# Mutating a nanobody against a mycobacterial NmrA-like protein

The target is an NmrA-like domain-containing protein from Mycobacterium.

Target sequence: MALSVVGAQVMPDSGYNTAKAAQENLIKNSGRPYSIVRATPFYEFALGLADSATDGDVVRLPPALFRPIAADDVATAVARAAVARPTNAVLEIAGPEAMGMDDFVRLGLAANGDQRRVVTDAQAPYFGAVIDDHTLAPDETATIFATRYSDWIDADSSRRI

Starting nanobody, numbered sequentially: QVQLVESGGGLVQTGDSLRLSCAASGRTSGLLAMGWFRQAPGKERELVAAIDIALDSTYYADFAKGRFTISRDNAKNMLYLRMSSLKPEDTAVYYCAAGISPDGGTDVEDMNYWGQGTQVTVSS

Here is the predicted structure of the unmutated complex.
């Protein structure tokens, strides 16, 4: 069982995503039974994403839609795959809500008391690639988990004082 | 925007123990992974041990299992690697690294920030 990222195979201009795609291909070509879980980006990634796109006090991000997911829901999916028979296939998982990457970070920064301004720019790179509403979209057959971003933020804030 | 500074390297003998420290500063709240990597002369940089912060888990390379322990002090923004039963094969430059990858991955490709490295030399 291995964890990968939704969209890895379709971002050739992204070094990070190209490396993930290569890892998937090595697993598929290993000759051993496997299961690959591709997750959408974690809710926990919001601050790291902001840091990757920061210039001074400004965070420049695209409005591209994606379905972020709680790391705890990913852990559940990985645990299920680890104890199950290998599927020799890829399972995509995603959170319950499509949202713009710019708004995702606006909410994440606000929840952490971070004063950086998010500026929407459709051409802002995501790990080196320009993305749109389809680039990070999970497969139609993806398993959708139930933890909503607002509920996760409330629970996280209570634990992280 | 994250600075990493390693310390604690040096010359030791086979069988000795050594603790490496890494001080993190800057925008550390967005980090999803931290780890130790090493590079011997003429070899590729390889994972030693890492912490997946998002999933709250640790990972060790096979050669490190049972000999090395990674730990983290969040309050001090410190990462540690306690190395015991050192062998000449452990001779390398050891690097602290940190990442902001979307999935909290701990491979070399997942790391965005690197320290300058600290030399560990293990004599026979």
């Amino acid at each position: 069982m291995a964890l990968s990222v939704v969209g890895a195979q379709v971002m050739p201009d992204s070094g990070y995503n190209t490396a993930k795609a290569a890892q998937e291909n090595l697993i598929k070509n290993s000759g051993r039974p496997y299961s690959i879980v591709r997750a959408t980006p974690f809710y926990e990634f919001a601050l790291g994403l902001a840091d990757s796109a920061t210039d001074g006090d400004v965070v420049r991000l695209p409005p591209a839609l994606f379905r972020p997911i709680a790391a705890d829901d990913v852990a559940t999916a990985v645990a299920r795959a680890a104890v199950a028979r290998p599927t020799n296939a890829v399972l995509e998982i995603a959170g319950p809500e499509a949202m713009g990457m710019d708004d995702f970070v606006r909410l994440g920064l606000a929840a952490n008391g971070d004063q950086r301004r998010v500026v929407t720019d459709a051409q802002a790179p995501y790990f080196g690639a320009v993305i749109d509403d389809h680039t990070l979209a999970p497969d139609e057959t993806a398993t959708i988990f139930a933890t909503r971003y607002s509920d996760w933020i409330d629970a996280d804030s209570s634990r992280r004082i | 925007q994250v600075q990493l500074v390693e310390s604690g390297g040096g010359l030791v003998q086979t069988g000795d123990s050594l603790r490496l420290s890494c001080a993190a500063s800057g925008r550390t709240s967005g980090l999803l992974a931290m780890g130790w990597f090493r590079q011997a002369p003429g070899k590729e940089r390889e994972l030693v041990a890492a912490i997946d912060i998002a999933l709250d888990s640790t990972y060790y390379a096979d050669f490190a299992k049972g000999r090395f322990t990674i730990s983290r002090d969040n309050a001090k923004n410190m990462l540690y690697l306690r190395m015991s039963s050192l062998k000449p094969e452990d001779t390398a430059v050891y690097y602290c690294a940190a990442g902001i990858s979307p999935d909290g991955g701990t491979d070399v490709e997942d790391m965005n920030y690197w320290g300058q490295g600290t030399q560990v030399t293990v004599s026979s």

Every structure and every effect on binding here is a computational prediction, not a measurement.

## 1. A54G, L55I and G104Y

Problem: In the starting design, our first incumbent, CDR2 residues Ala54 and Leu55 pack against the target's Phe42, with Leu55 also reaching Ala71. Gly104 in CDR3 grazes Phe42. With A54G, L55I and G104Y, is the nanobody predicted to hold on as well as before?

Solution: No, far less well, and it has no reliable pose. All three mutations border Phe42, so they may spoil the fit around that ring, but their effects cannot be separated.

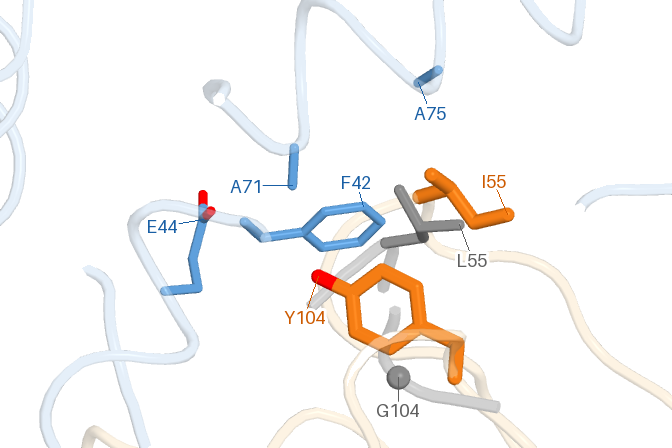
L55I and G104Y beside target Phe42, Glu44, Ala71 and Ala75, with old side chains gray, new ones orange and target residues blue. Each close-up shows one of several predicted models, with close polar atoms joined by dashes; the text counts only contacts that most of the models share.

## 2. G30L, A54Y and P102G

Problem: The nanobody's Gly30 (CDR1) brushes target Leu47, Gly48 and Asp51, and Ala54 rests on Phe42. Pro102 (CDR3) nestles among Tyr16, Pro41, Phe45 and Phe127, hydrogen bonding to Phe42 backbone to backbone. Is predicted binding preserved, improved or reduced following G30L, A54Y and P102G?

Solution: Sharply reduced, with no convincing placement. Added bulk at 30 or 54 could be responsible, as could losing the rigid proline.

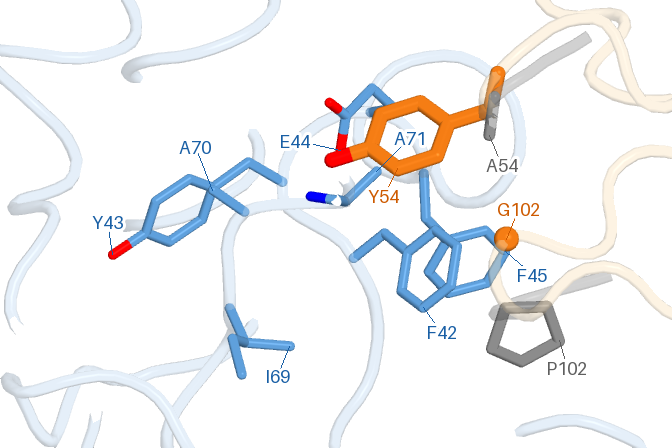
P102G and A54Y, overlaid on the earlier pose, near target Phe42, Glu44, Phe45 and Ala71.

## 3. L32P

Problem: Leu32 in CDR1 lies against the target's Glu44 and Phe45. Should L32P make the nanobody stickier?

Solution: No, it is predicted to be much less sticky, and its pose is uncertain. Proline probably lacks leucine's reach and may also distort the loop.

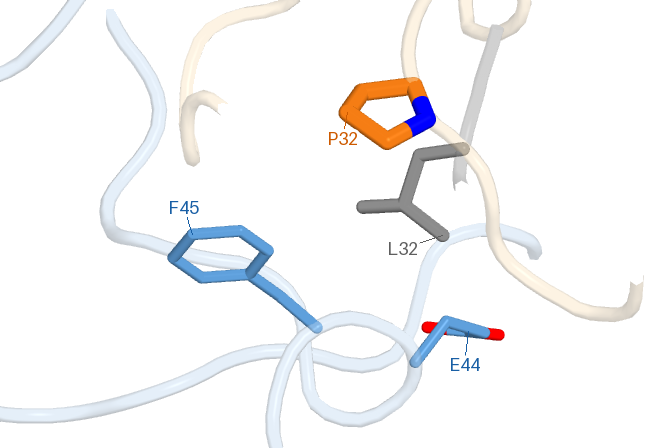
L32P beside target Glu44 and Phe45.

## 4. D103Y

Problem: Asp103 in CDR3 touches target Val5 and Phe42, hydrogen bonds to Tyr16 and forms a salt bridge with Lys20. Is the D103Y variant predicted to be a poorer binder than the incumbent?

Solution: No, an equivalent one, so the incumbent stays. Tyr103 packs against Val5, Tyr16 and the stretch from Ala39 to Phe42. The nanobody also gains hydrogen bonds from Gln1 to Asp51's backbone and from Ser101 to Tyr16. These gains seem to offset aspartate's lost polar contacts.

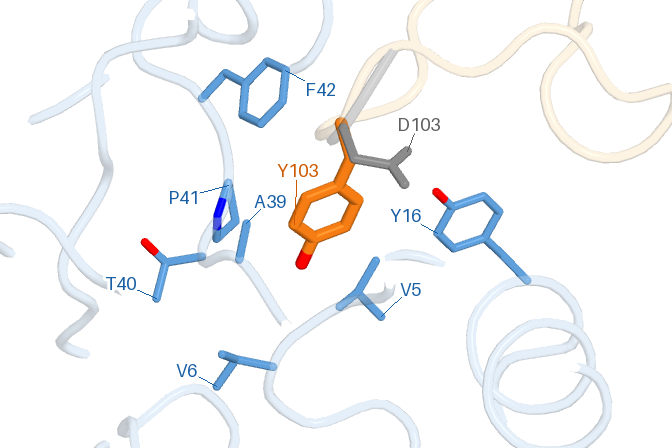
D103Y among target Val5, Tyr16, Ala39, Pro41 and Phe42.

## 5. D110I

Problem: Asp110 in CDR3 also forms a salt bridge with the target's Lys20. Is the D110I variant expected to hold on as well as before?

Solution: Yes, about as well, and it is not adopted. Ile110 leans on Tyr16, while the nanobody's Leu55 gains Val74 and Glu109 loses Ala19. Nonpolar packing can apparently stand in for this salt bridge.

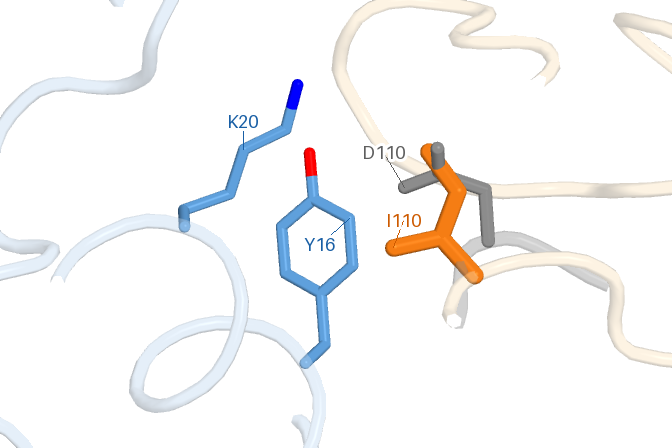
D110I near target Tyr16 and Lys20.

## 6. P102D

Problem: The nanobody's Pro102 sits among the target rings of Tyr16, Pro41, Phe45 and Phe127. Does P102D preserve, improve or reduce predicted binding?

Solution: It reduces it greatly, leaving no dependable pose. Burying a charge among these rings is likely costly, and the loop loses proline's stiffness too.

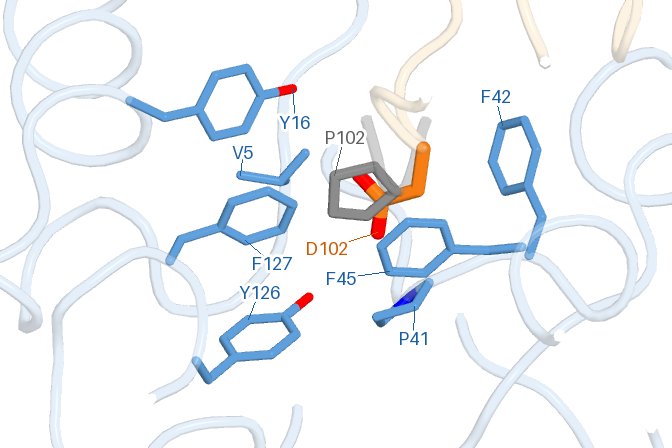
P102D surrounded by target Tyr16, Pro41, Phe42, Phe45 and Phe127.

## 7. D103L

Problem: The nanobody's Asp103 has polar partners in target Tyr16 and Lys20, and nonpolar neighbors in Val5 and Phe42. Is D103L predicted to make it stickier?

Solution: Yes, much stickier, and this variant becomes the incumbent. Leu103 packs against Leu3, Val5, Ala39, Pro41 and Phe42, although the nanobody's Asp107 loses its hydrogen bond to Gln23. This largely nonpolar patch seems to suit a compact hydrocarbon better than a charge or tyrosine's large, polar-tipped ring.

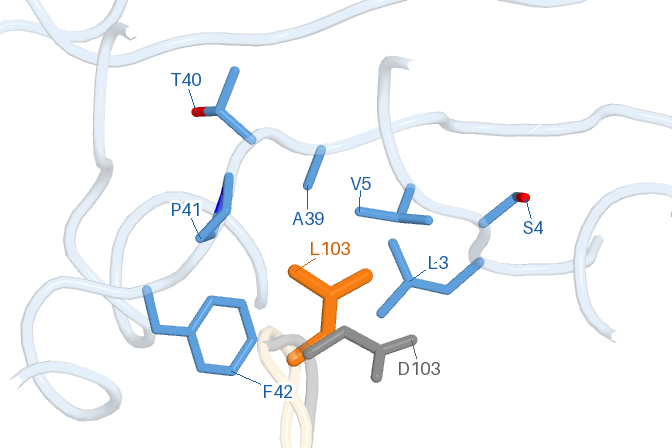
D103L against target Leu3, Val5, Ala39, Pro41 and Phe42.

## 8. A54G

Problem: The nanobody's Ala54 presses its methyl group on target Phe42. Is A54G alone predicted to give a poorer binder than the incumbent?

Solution: Yes, far poorer. Gly54 only skims Phe42 and Ala71, and neighboring Leu55 loses its packing on Ala71. The methyl probably both fills space and steadies CDR2.

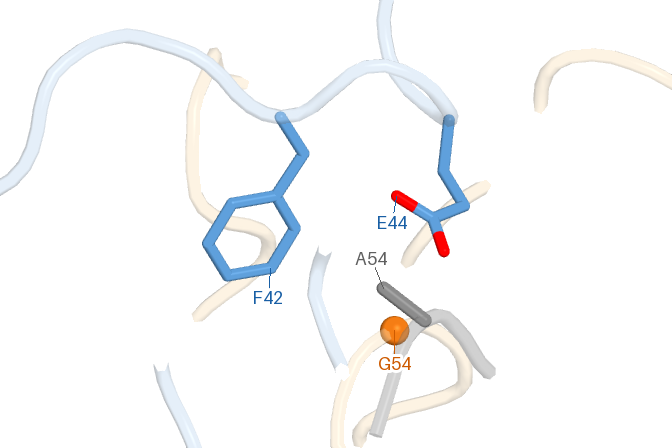
A54G beside target Phe42 and Glu44.

## 9. P102I

Problem: Pro102 contacts the target's Tyr16, Pro41, Phe45 and Phe127, and its backbone bonds to Phe42. With P102I, should the nanobody hold on as well as before?

Solution: No, the predicted hold is far weaker, with no trustworthy pose. Isoleucine is nonpolar too, so proline's shape and backbone constraint are likely what matter.

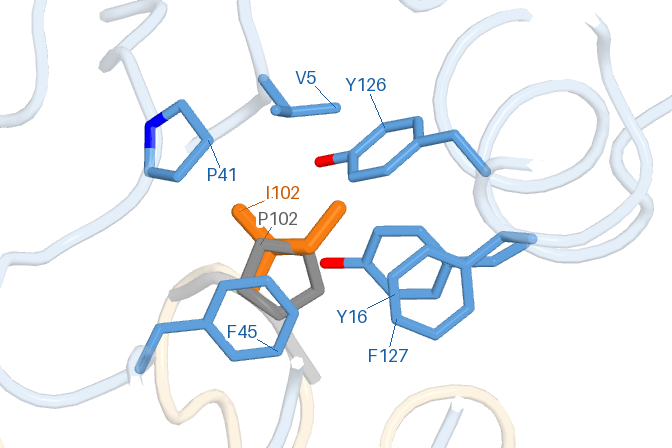
P102I among target Tyr16, Pro41, Phe45 and Phe127.

## 10. L103I

Problem: The incumbent's Leu103 covers target Leu3, Val5, Ala39, Pro41 and Phe42. Is modelled binding preserved, improved or reduced following L103I?

Solution: Improved, giving a new incumbent. Ile103 keeps Leu3, Val5 and Phe42, gains Ser4, and gives up Ala39 and Pro41. Branching closer to the backbone may fit this target strand better, though the contacts alone do not explain the gain.

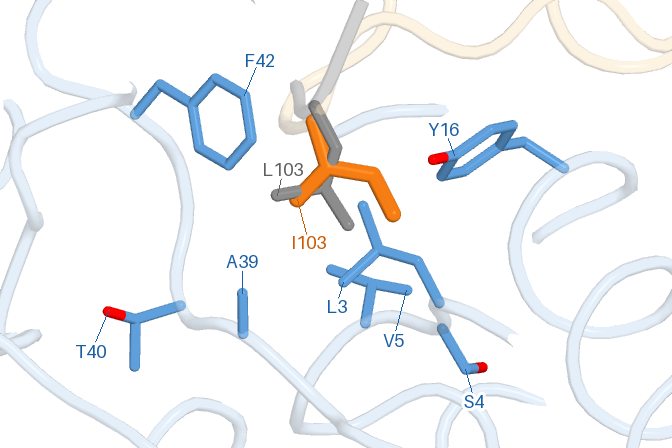
L103I against target Leu3, Ser4, Val5 and Phe42.

## 11. G30Y, S101D and P102I

Problem: The nanobody's Gly30 skims target Leu47, Gly48 and Asp51, Ser101 touches Tyr16, and Pro102 occupies the aromatic pocket. Are G30Y, S101D and P102I together expected to make it stickier?

Solution: No, far less sticky, and no clear pose emerges. P102I was very damaging alone, so this says little about the other mutations.

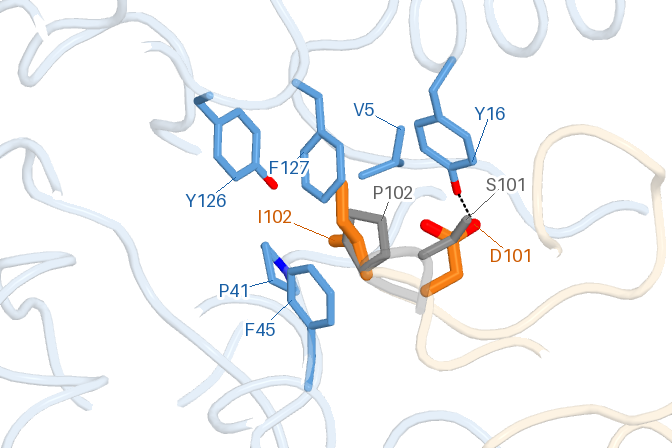
P102I and S101D near target Tyr16, Pro41, Phe45 and Phe127.

## 12. L55Y

Problem: The incumbent's Leu55 packs between target Phe42 and the helix residues Ala71 and Ala75. Is the L55Y variant a poorer predicted binder?

Solution: Yes, much poorer, with its placement unresolved. Tyrosine's long, rigid side chain is probably too big for this space.

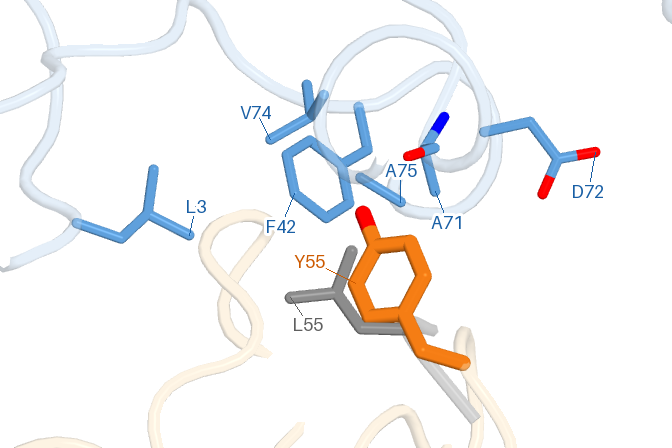
L55Y, overlaid on the earlier pose, near target Phe42, Ala71, Val74 and Ala75.

## 13. S101F

Problem: Ser101 in CDR3 rests against the target's Tyr16. Does the S101F variant keep as good a hold in the prediction?

Solution: No, a much weaker one. Phe101 reaches Tyr16, Phe45 and Phe127, but the pose shifts. The nanobody's Ile100 trades Ser52 for Phe45 and Phe127, Leu55 gains Val74, and Pro102 loses Tyr16 and Pro41. The new ring seems to crowd the proline out of its seat.

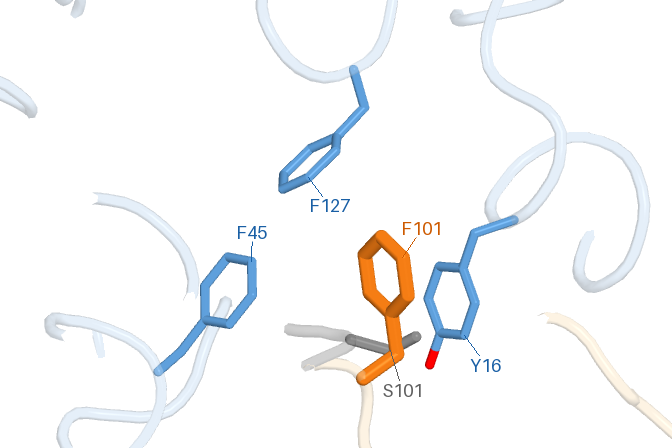
S101F beside target Tyr16, Phe45 and Phe127.

## 14. N112I

Problem: Asn112 in CDR3 makes only glancing contact with target Phe127. Is predicted binding preserved, improved or reduced by N112I?

Solution: Reduced. Ile112 finds no lasting target contact, and the nanobody's Ile100 loses Ser52. The effect may be indirect, through the shape of CDR3.

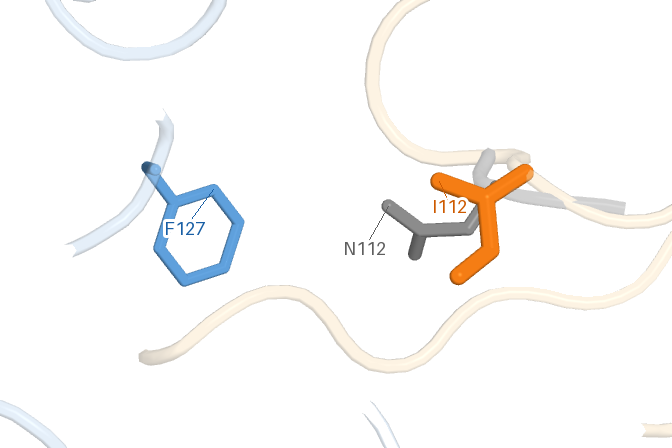
N112I near target Phe127.

## 15. L55V, S101M and D107I

Problem: The nanobody's Leu55 touches target Phe42, Ala71 and Ala75, Ser101 meets Tyr16, and Asp107 hydrogen bonded to Gln23 in the starting design. Should L55V, S101M and D107I make it stickier?

Solution: No, it is predicted to be much less sticky, without a credible pose. Shorter reach at 55, crowding at 101 and lost polarity at 107 are all possible causes.

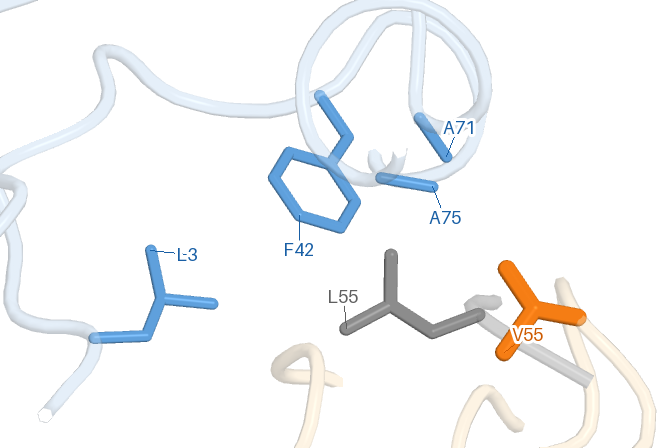
L55V, overlaid on the earlier pose, near target Leu3, Phe42, Ala71 and Ala75.

## 16. G30S, D52N and S101G

Problem: The nanobody's Gly30 brushes target Leu47, Gly48 and Asp51, its Asp52 (CDR2) has no stable target contact, and Ser101 touches Tyr16. Are G30S, D52N and S101G predicted to give a poorer binder than the incumbent?

Solution: No, a better one, which takes over. Ser30 packs on Leu47 and hydrogen bonds to Asp51, Asn52 still has no steady partner, and Gly101 just grazes Phe45. Elsewhere, the nanobody's Arg27 forms a salt bridge with Asp51, Ala54 gains Glu44, and Leu55 gains Val74. Serine's hydrogen bond and extra room at 101 could both help, but no mutation was tested alone.

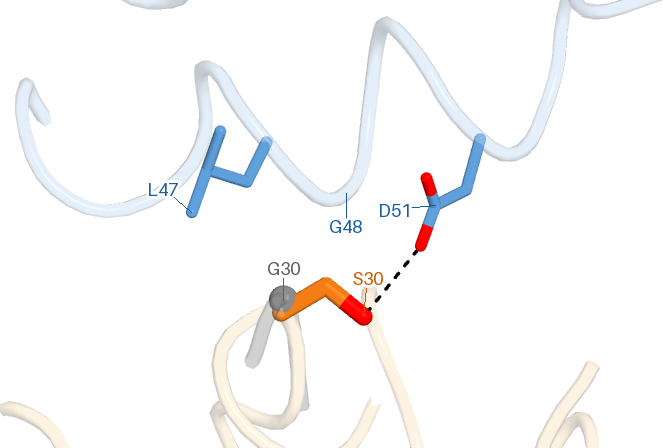
G30S beside target Leu47, Gly48 and Asp51.

## 17. S30R, A54I and D110M

Problem: The incumbent's Ser30 contacts target Leu47 and Asp51, Ala54 touches Phe42 and Glu44, and Asp110 bonds to Tyr16 and Lys20. With S30R, A54I and D110M, is it expected to hold on as well as before?

Solution: No, far less well. Arg30 keeps Leu47 and forms a salt bridge with Asp51, but sits near the like-charged target Arg116. Ile54 adds Ala71, and Met110 packs on Tyr16 and Lys20. Meanwhile, the nanobody's Arg27 loses its Asp114 salt bridge and Arg116 packing, and Ile100 loses Ser52. Crowded positive charges may contribute, though the cause is not isolated.

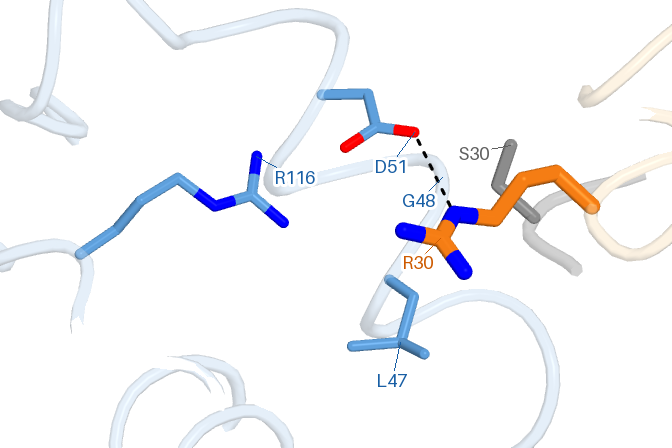
S30R near target Leu47, Asp51 and Arg116.

## 18. D110K

Problem: The incumbent's Asp110 hydrogen bonds to target Tyr16 and pairs with Lys20. Is computed binding preserved, improved or reduced following D110K?

Solution: Reduced. Lys110 packs on Tyr16 but makes neither polar interaction, and the nanobody's Glu109 loses a hydrogen bond to Gln23. Since neutral isoleucine was tolerated earlier, repulsion from Lys20 is a likely cause.

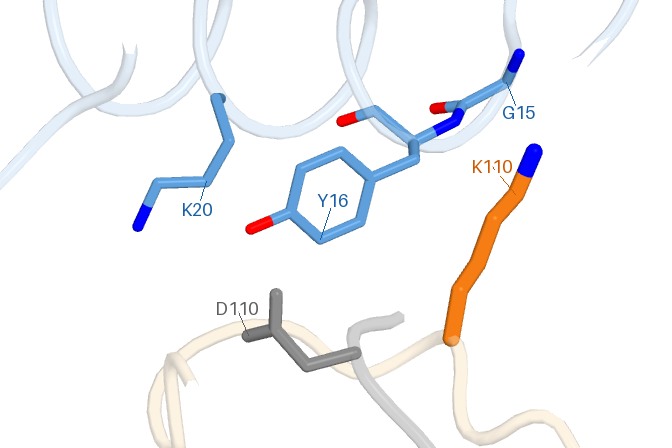
D110K near target Gly15, Tyr16 and Lys20.

## What this target wants

The best design is variant 16, carrying G30S, D52N, S101G and D103I. It has a confidently modelled interface and is predicted to bind far better than the starting nanobody.

Final sequence: QVQLVESGGGLVQTGDSLRLSCAASGRTSSLLAMGWFRQAPGKERELVAAINIALDSTYYADFAKGRFTISRDNAKNMLYLRMSSLKPEDTAVYYCAAGIGPIGGTDVEDMNYWGQGTQVTVSS

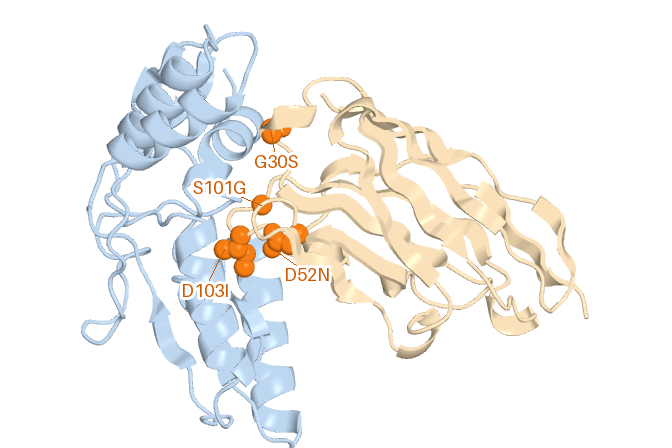
The final complex, with the target pale blue, the nanobody pale orange and side chains that differ from the start as orange spheres.

The predictions favor a closely fitted nonpolar core. Keep the nanobody's Pro102 among the target's aromatic rings, with a branched hydrocarbon at 103, preferably isoleucine, against Leu3, Val5 and Phe42. Keep Ala54 and Leu55 around Phe42, and Leu32 on Glu44 and Phe45. Position 101 appears to need a small residue.

Around that core, the favored design matches the target's polar groups. Arg27 pairs with Asp51 and Asp114, Ser30 bonds to Asp51, and the acidic Asp107, Glu109 and Asp110 face the helix bearing Tyr16, Lys20 and Gln23.

The predictions argue against replacing Pro102, and against proline at 32, glycine at 54, aromatic bulk at 55 or 101, isoleucine at 112 and a positive charge at 110.